Target, acylphosphatase from Thermococcus kodakarensis: MKRVRAHLRIYGRVQGVGFRWSMSREARKLGVHGWVRNLPDGTVEAVIEGDPERVEALIGWAHQGPPLARVTRVEVKWEEPEGLEGFKVVG

Starting nanobody: QLQLVESGGGLVQAGGSMRLSCAASGSISSTLMGWHRQAPGKQRELVAAINRVYKNIDDSVKGRFTISRDNTKNTVYLQMNSLKVEDTAVYYCARLGIEDNYASIYWGQGTQVTVSS

Structure prediction before any mutation:
């Protein structure tokens, strides 16, 4: 199975704007697995796994975010897949 | 260097239709392409995105706008039906690039769409 894993760090005005909820909704629409959380420094961290093009689509969505977000940077680190199932908001 | 050139914008009456095109200087077959818009005094917002396996249409235009592409012409289209005055904006073609640990958006110059009542 051709599966990829991207570890994201998302910068900007990204907390308190519905980012994690919106990302979980988009991930479910795309069939992308993983998790998302807020970090203490104001950034959002996510891990996303799935089909390469579906993961790419979620990264593209994350660069925009929900309407109230102001994303300034999305860092992407490619990792070996772990076989994650489902998508969770974990913090 | 990749270039994105939008065309097809202009003046249209409310209830009308319009098709925007975005011609890319290189292949789009393996990339995420999209359309964003920016109304006067507003922030740029995502309208639609497409890659080989996925189409996304923003809820505010769902049922009225359709995104498609022609890989042989390296062109992405936005078909806009049932236009409203609120759809007046500059529409930008966008391409996602993922290089060296960053995701970046490459933008076209934009094409004006004006919907009159």

The site comprised a target helix spanning Glu53 to Gln64, the adjacent strand from Arg73 to Trp78, and part of a second helix around Leu30. Each chain was numbered sequentially, without an antibody scheme, and all replacements were in the binder. Structures and effects alike were computed, and none was measured by experiment.

When Ser104Glu and Ile105Trp were introduced into CDR3, the predicted complex was tighter. Ile105 had rested against target His63; tryptophan kept that contact, covered target Gly60 and hydrogen-bonded to its backbone. Glycine leaves a helix surface open, which probably suited the broad indole. Position 104 only grazed the target with either residue. This mutant became the running best.

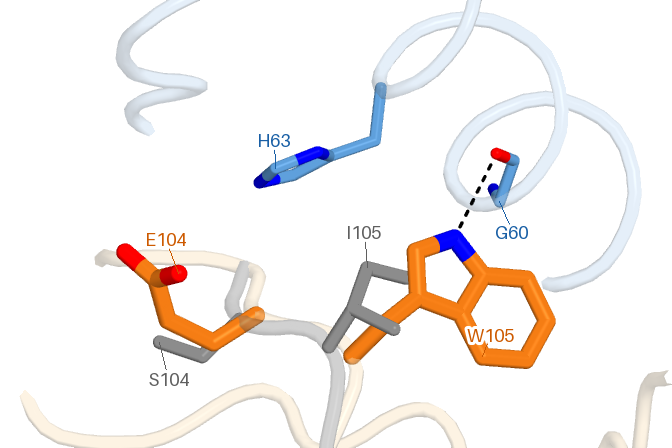
Ile105Trp and Ser104Glu near target Gly60 and His63, with old side chains gray, new ones orange and target residues blue. These views use one predicted model apiece and draw its polar contacts as dashes; a bond that most other predictions lack is treated as absent in the text.

Our model suggested that Leu32Arg in CDR1 with Tyr54His in CDR2 greatly hindered recognition. Arginine still lay against target Glu56 and Ala57, but formed no salt bridge, and the backbone hydrogen bond to Glu56 disappeared. Histidine, smaller than tyrosine, reached target Leu30 but no longer Ala57.

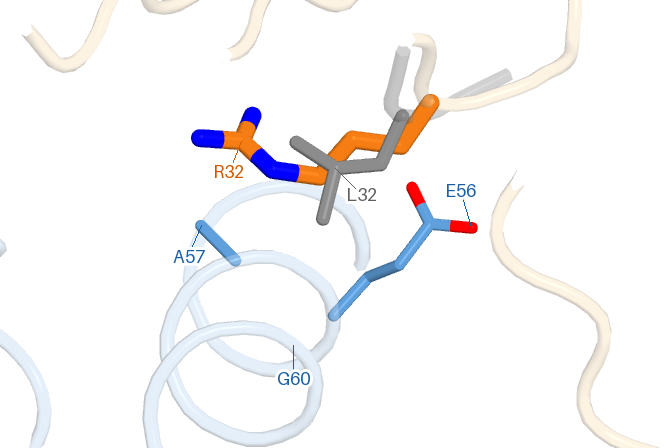
Leu32Arg beside target Glu56, Ala57 and Gly60.

With Asn51Asp in CDR2 and Ile98Leu in CDR3, the nanobody was expected to bind far less avidly. Asn51 had hydrogen-bonded to the backbone of target Glu53, and Ile98 had nestled against target Ile59, Val76 and Trp78. The mutant could not be placed reliably, so repulsion between aspartate and the acidic helix remained a conjecture.

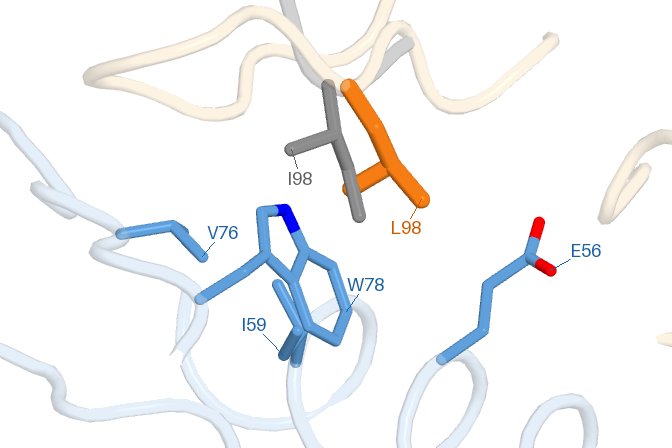
Ile98Leu among target Glu56, Ile59, Val76 and Trp78.

With Leu32Trp and Glu104Gln installed, the design was modelled as a much inferior binder. No dependable complex emerged. Leu32 had sat against target Glu56 and Ala57 while Glu104 made little contact, so crowding by the indole seemed the likelier cause.

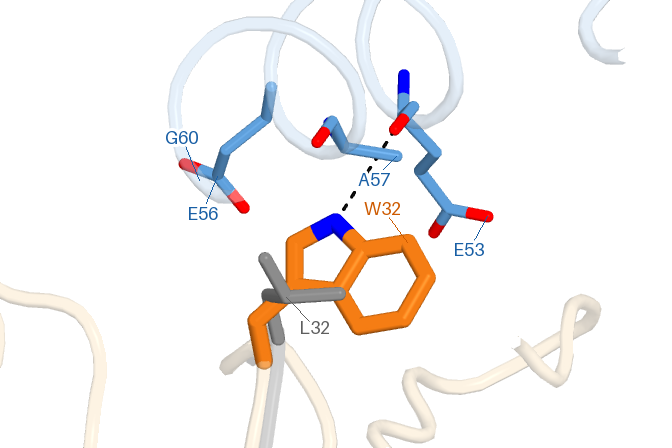
Leu32Trp near target Glu53, Glu56, Ala57 and Gly60.

Had Val53Asp and Glu104Ser been adopted, the target would have been held about equally tightly, by prediction. Binder position 53 traded packing against target Glu53 for a backbone hydrogen bond, and binder Arg52 gained one too, perhaps offsetting the newly adjacent negative charges. The tolerated return to Ser104 hinted that Trp105 had supplied the earlier gain. The running best was unchanged.

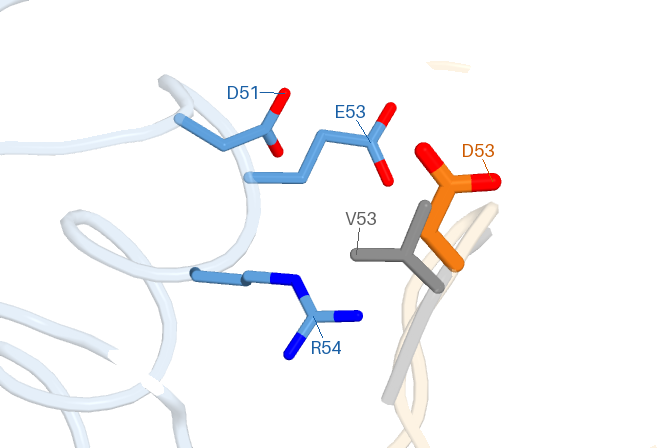
Val53Asp beside target Asp51, Glu53 and Arg54.

Against the running best, the mutant with Tyr54Trp and Asn101Arg lost on predicted affinity. Tryptophan touched target Leu30 and Ala57 as tyrosine had, and Arg101 kept the main-chain pairing with target Val76. The contacts did not explain the loss.

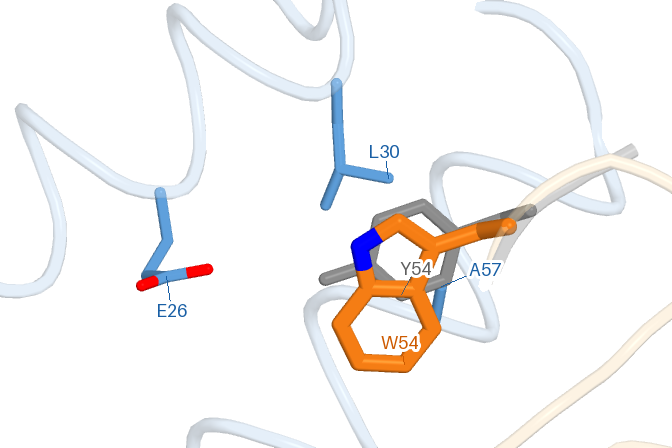
Tyr54Trp near target Glu26, Leu30 and Ala57.

When Asn101Gly and Tyr102Ile were introduced into CDR3, the computed complex was tighter. Glycine preserved the backbone bond to target Val76, and isoleucine touched target Arg73 and Glu75, where tyrosine had touched only Arg73. Binder Ile98 lost contact with target Trp78. A flexible glycine beside a strand-favoring isoleucine may have eased pairing with the target strand. Both were carried forward.

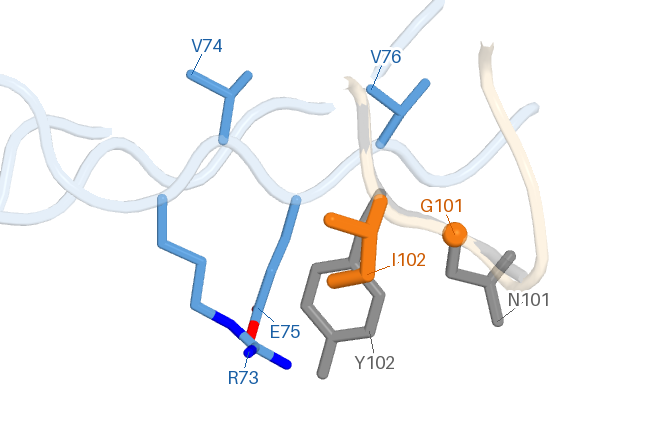
Tyr102Ile and Asn101Gly along target Arg73 to Val76.

Our model suggested that Leu32Trp with Gly101Leu severely impaired recognition. Leu32 had contacted target Glu56 and Ala57, and Gly101 had paired with target Val76, but the mutant had no trustworthy binding geometry. This recurrence with Trp32 pointed to limited room against the helix, although losing the glycine could also have mattered.

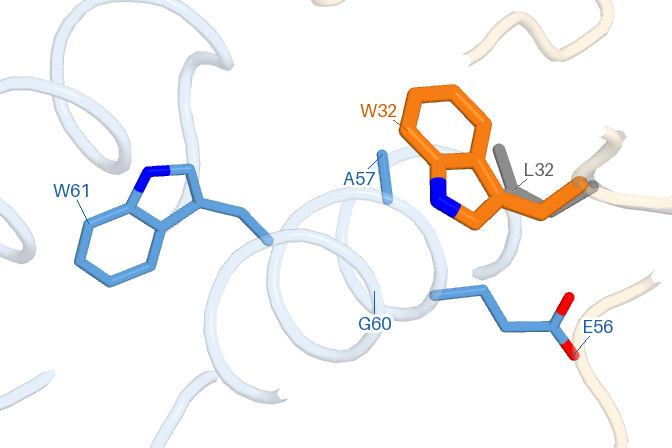
Leu32Trp beside target Glu56, Ala57, Gly60 and Trp61.

With Arg52Leu and Ala103Tyr, the nanobody was predicted to bind much less avidly. Its placement was too uncertain to assign contacts. Leucine could not reproduce the salt bridge from Arg52 to target Glu53, and tyrosine was perhaps too large where the Ala103 backbone had bonded to target His63 and Val74.

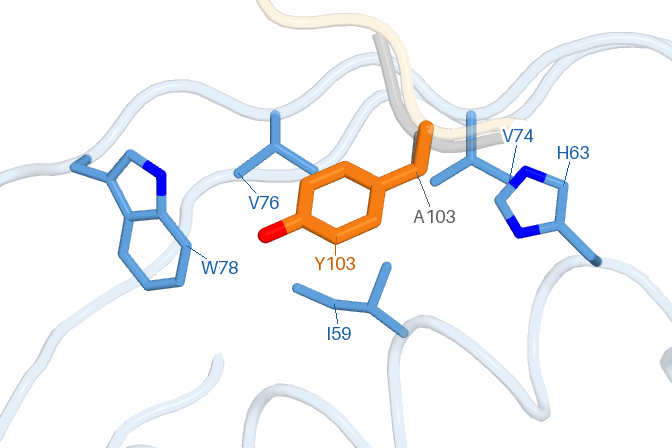
Ala103Tyr among target Ile59, His63, Val74, Val76 and Trp78.

With Leu96Asn and Trp105Arg installed in CDR3, the mutant proved a far poorer binder in the model. Leu96 had covered target Ile59 and Gly60, whereas asparagine found no lasting contact. Arg105 hydrogen-bonded to target His63 and Gln64 but left Gly60. New polar bonds apparently did not repay the loss of nonpolar cover on this helix.

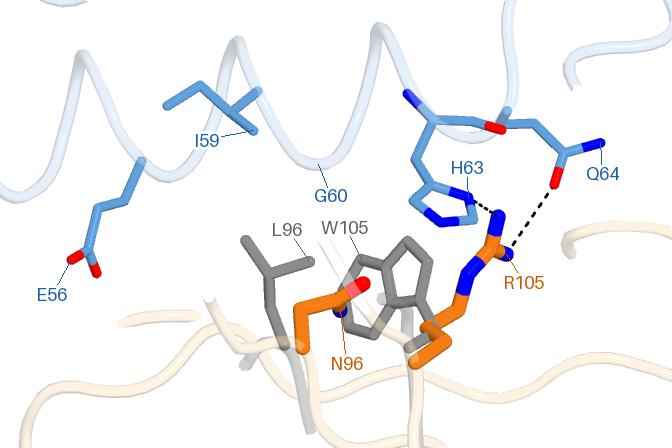
Trp105Arg and Leu96Asn facing target Ile59, Gly60, His63 and Gln64.

Had Tyr54Trp and Ala103Leu been adopted, the predicted hold on the target would have been far weaker. Trp54 added contacts with target Ala57 and Trp61. Leu103 pressed against target Ile59 and His63 but lost its backbone bond to the latter, while binder Leu96 and Ile98 parted from target Gly60 and Ile59, respectively. The added bulk seemed to displace neighboring contacts.

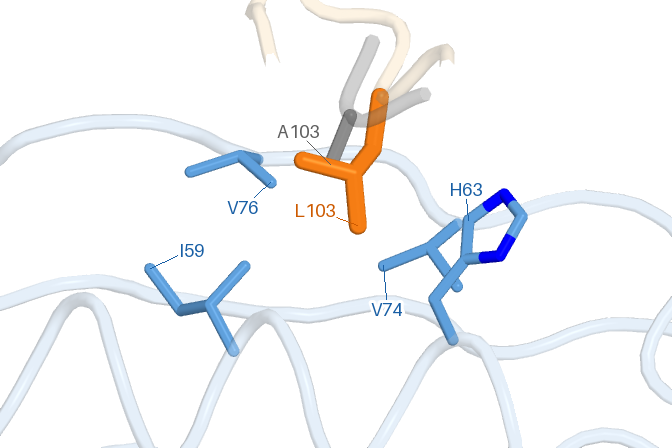
Ala103Leu among target Ile59, His63, Val74 and Val76.

Against the running best, the mutant with Ile98Tyr and Ala103Met lost on computed affinity. Tyr98 left target Ile59, reached Trp78 and hydrogen-bonded to the Val76 backbone. Methionine extended to those same target residues and kept both of alanine's backbone bonds, but binder Trp105 lost its bond to target Gly60. The two larger side chains may have competed for one hydrophobic patch.

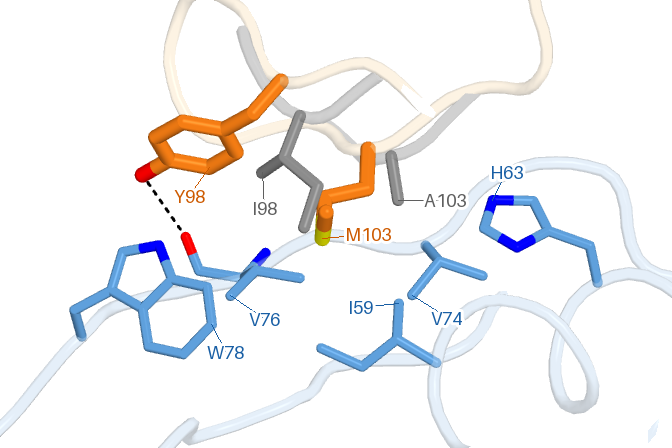
Ala103Met and Ile98Tyr near target Ile59, His63, Val74, Val76 and Trp78.

When Asn51Lys and Glu104Thr were introduced, the modelled complex was weaker. Lysine formed a salt bridge with target Glu56 but gave up asparagine's bond to the target Glu53 backbone, and binder Arg52 and Val53 no longer packed against Glu53. Position 104 remained marginal. A complementary charge apparently did not make up for the altered CDR2 fit.

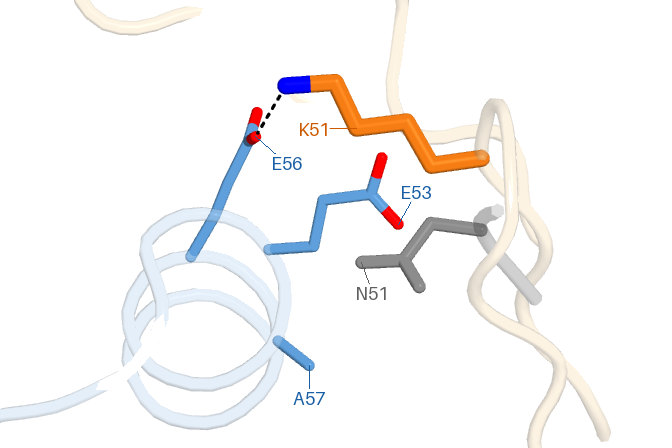
Asn51Lys beside target Glu53, Glu56 and Ala57.

Our model suggested that Asn51Phe with Gly101Asp hindered recognition. Phenylalanine lay against target Glu53 and Glu56 but could not donate asparagine's hydrogen bond. Asp101 still paired with target Val76, while binder Leu32, Val53 and Ile98 each lost a contact with the helix, suggesting a looser overall fit.

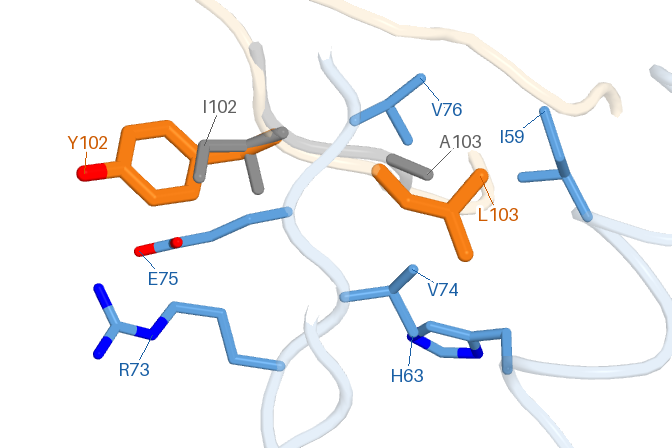
Ala103Leu and Ile102Tyr near target Ile59, His63 and Arg73 to Val76.

That comparison came after another, which belongs before it in the series: with Ile102Tyr and Ala103Leu, the nanobody was expected to bind far less avidly than the same running best. Tyrosine retained the contacts with target Arg73 and Glu75. Leu103 again lost the backbone bond to target His63, and binder Trp105 lost its bond to target Gly60, consistent with crowding at position 103.

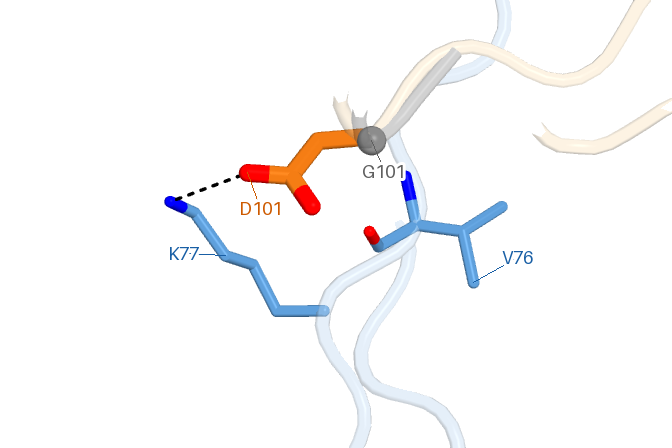
Gly101Asp beside target Val76 and Lys77.

With Tyr54Leu and Ala103Ser installed, the design was predicted to be a superior binder. Serine kept alanine's backbone bonds to target His63 and Val74 and added a side-chain hydrogen bond to His63 with little extra bulk. Leu54 met target Arg54 and Ala57 instead of Leu30, while binder Asn56 now touched target Leu30 and hydrogen-bonded to target Glu26. Either replacement could have contributed, and both entered the running best.

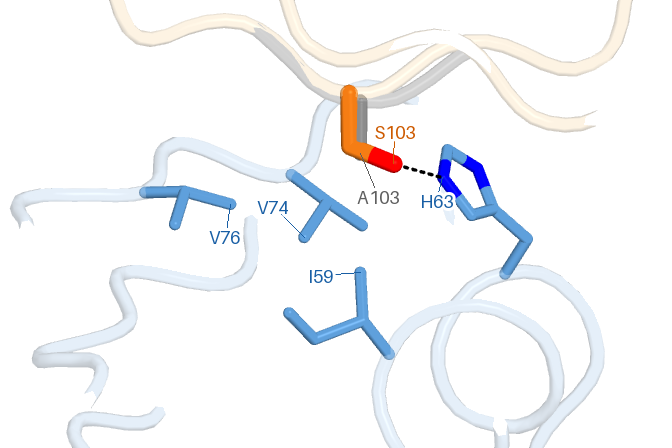
Ala103Ser among target Ile59, His63, Val74 and Val76.

Had Leu96Pro and Ser103Leu been adopted, the target would have been held much more weakly, according to the model. No credible arrangement of the complex was found. Proline probably disturbed the backbone where Leu96 had covered target Ile59 and Gly60, and leucine at 103 replaced the hydroxyl bonded to target His63 with bulk.

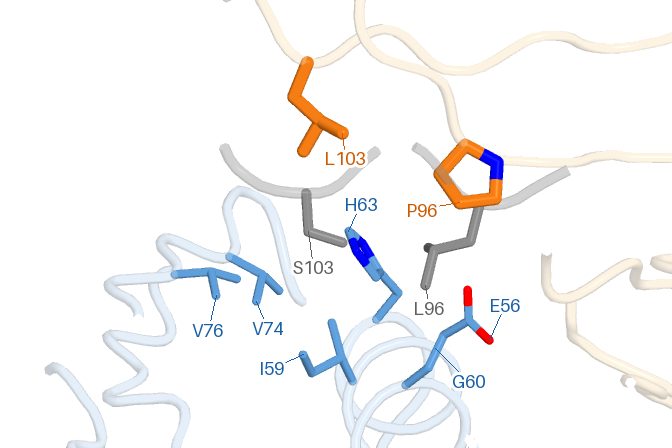
Ser103Leu and Leu96Pro, laid onto the earlier design's pose, near target Ile59, Gly60, His63 and Val74.

The best design overall carried Tyr54Leu, Asn101Gly, Tyr102Ile, Ala103Ser, Ser104Glu and Ile105Trp. It was predicted to bind far better than the starting nanobody, and its interface was modelled with confidence.

Final nanobody: QLQLVESGGGLVQAGGSMRLSCAASGSISSTLMGWHRQAPGKQRELVAAINRVLKNIDDSVKGRFTISRDNTKNTVYLQMNSLKVEDTAVYYCARLGIEDGISEWYWGQGTQVTVSS

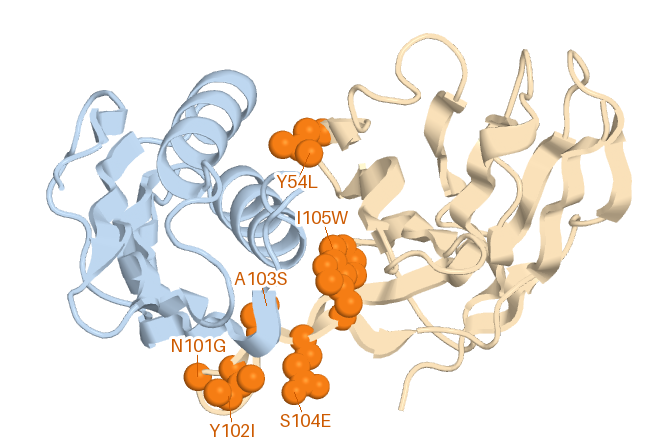
The final complex, with the target pale blue, the binder pale orange and side chains that differ from the start as orange spheres.

Because replacements came in pairs, preferences at single positions remained inferences. The predictions favored a CDR3 that paired with target Val74 and Val76 through its backbone, using glycine at 101, isoleucine at 102 and a small residue at 103, where serine also bonded to target His63. They favored nonpolar cover of target Ile59 and Gly60 by binder Leu96, Ile98 and Trp105, while position 104 appeared to matter little. Around the acidic end of the helix, they favored leucines at binder positions 32 and 54, a compact hydrogen-bond donor at 51, and Arg52 for its salt bridge to target Glu53. They disfavored designs with larger residues at 32 or 103, asparagine or proline at 96, or a charged or aromatic residue at 51, and generally those that gained contacts at the expense of existing hydrogen bonds to a backbone.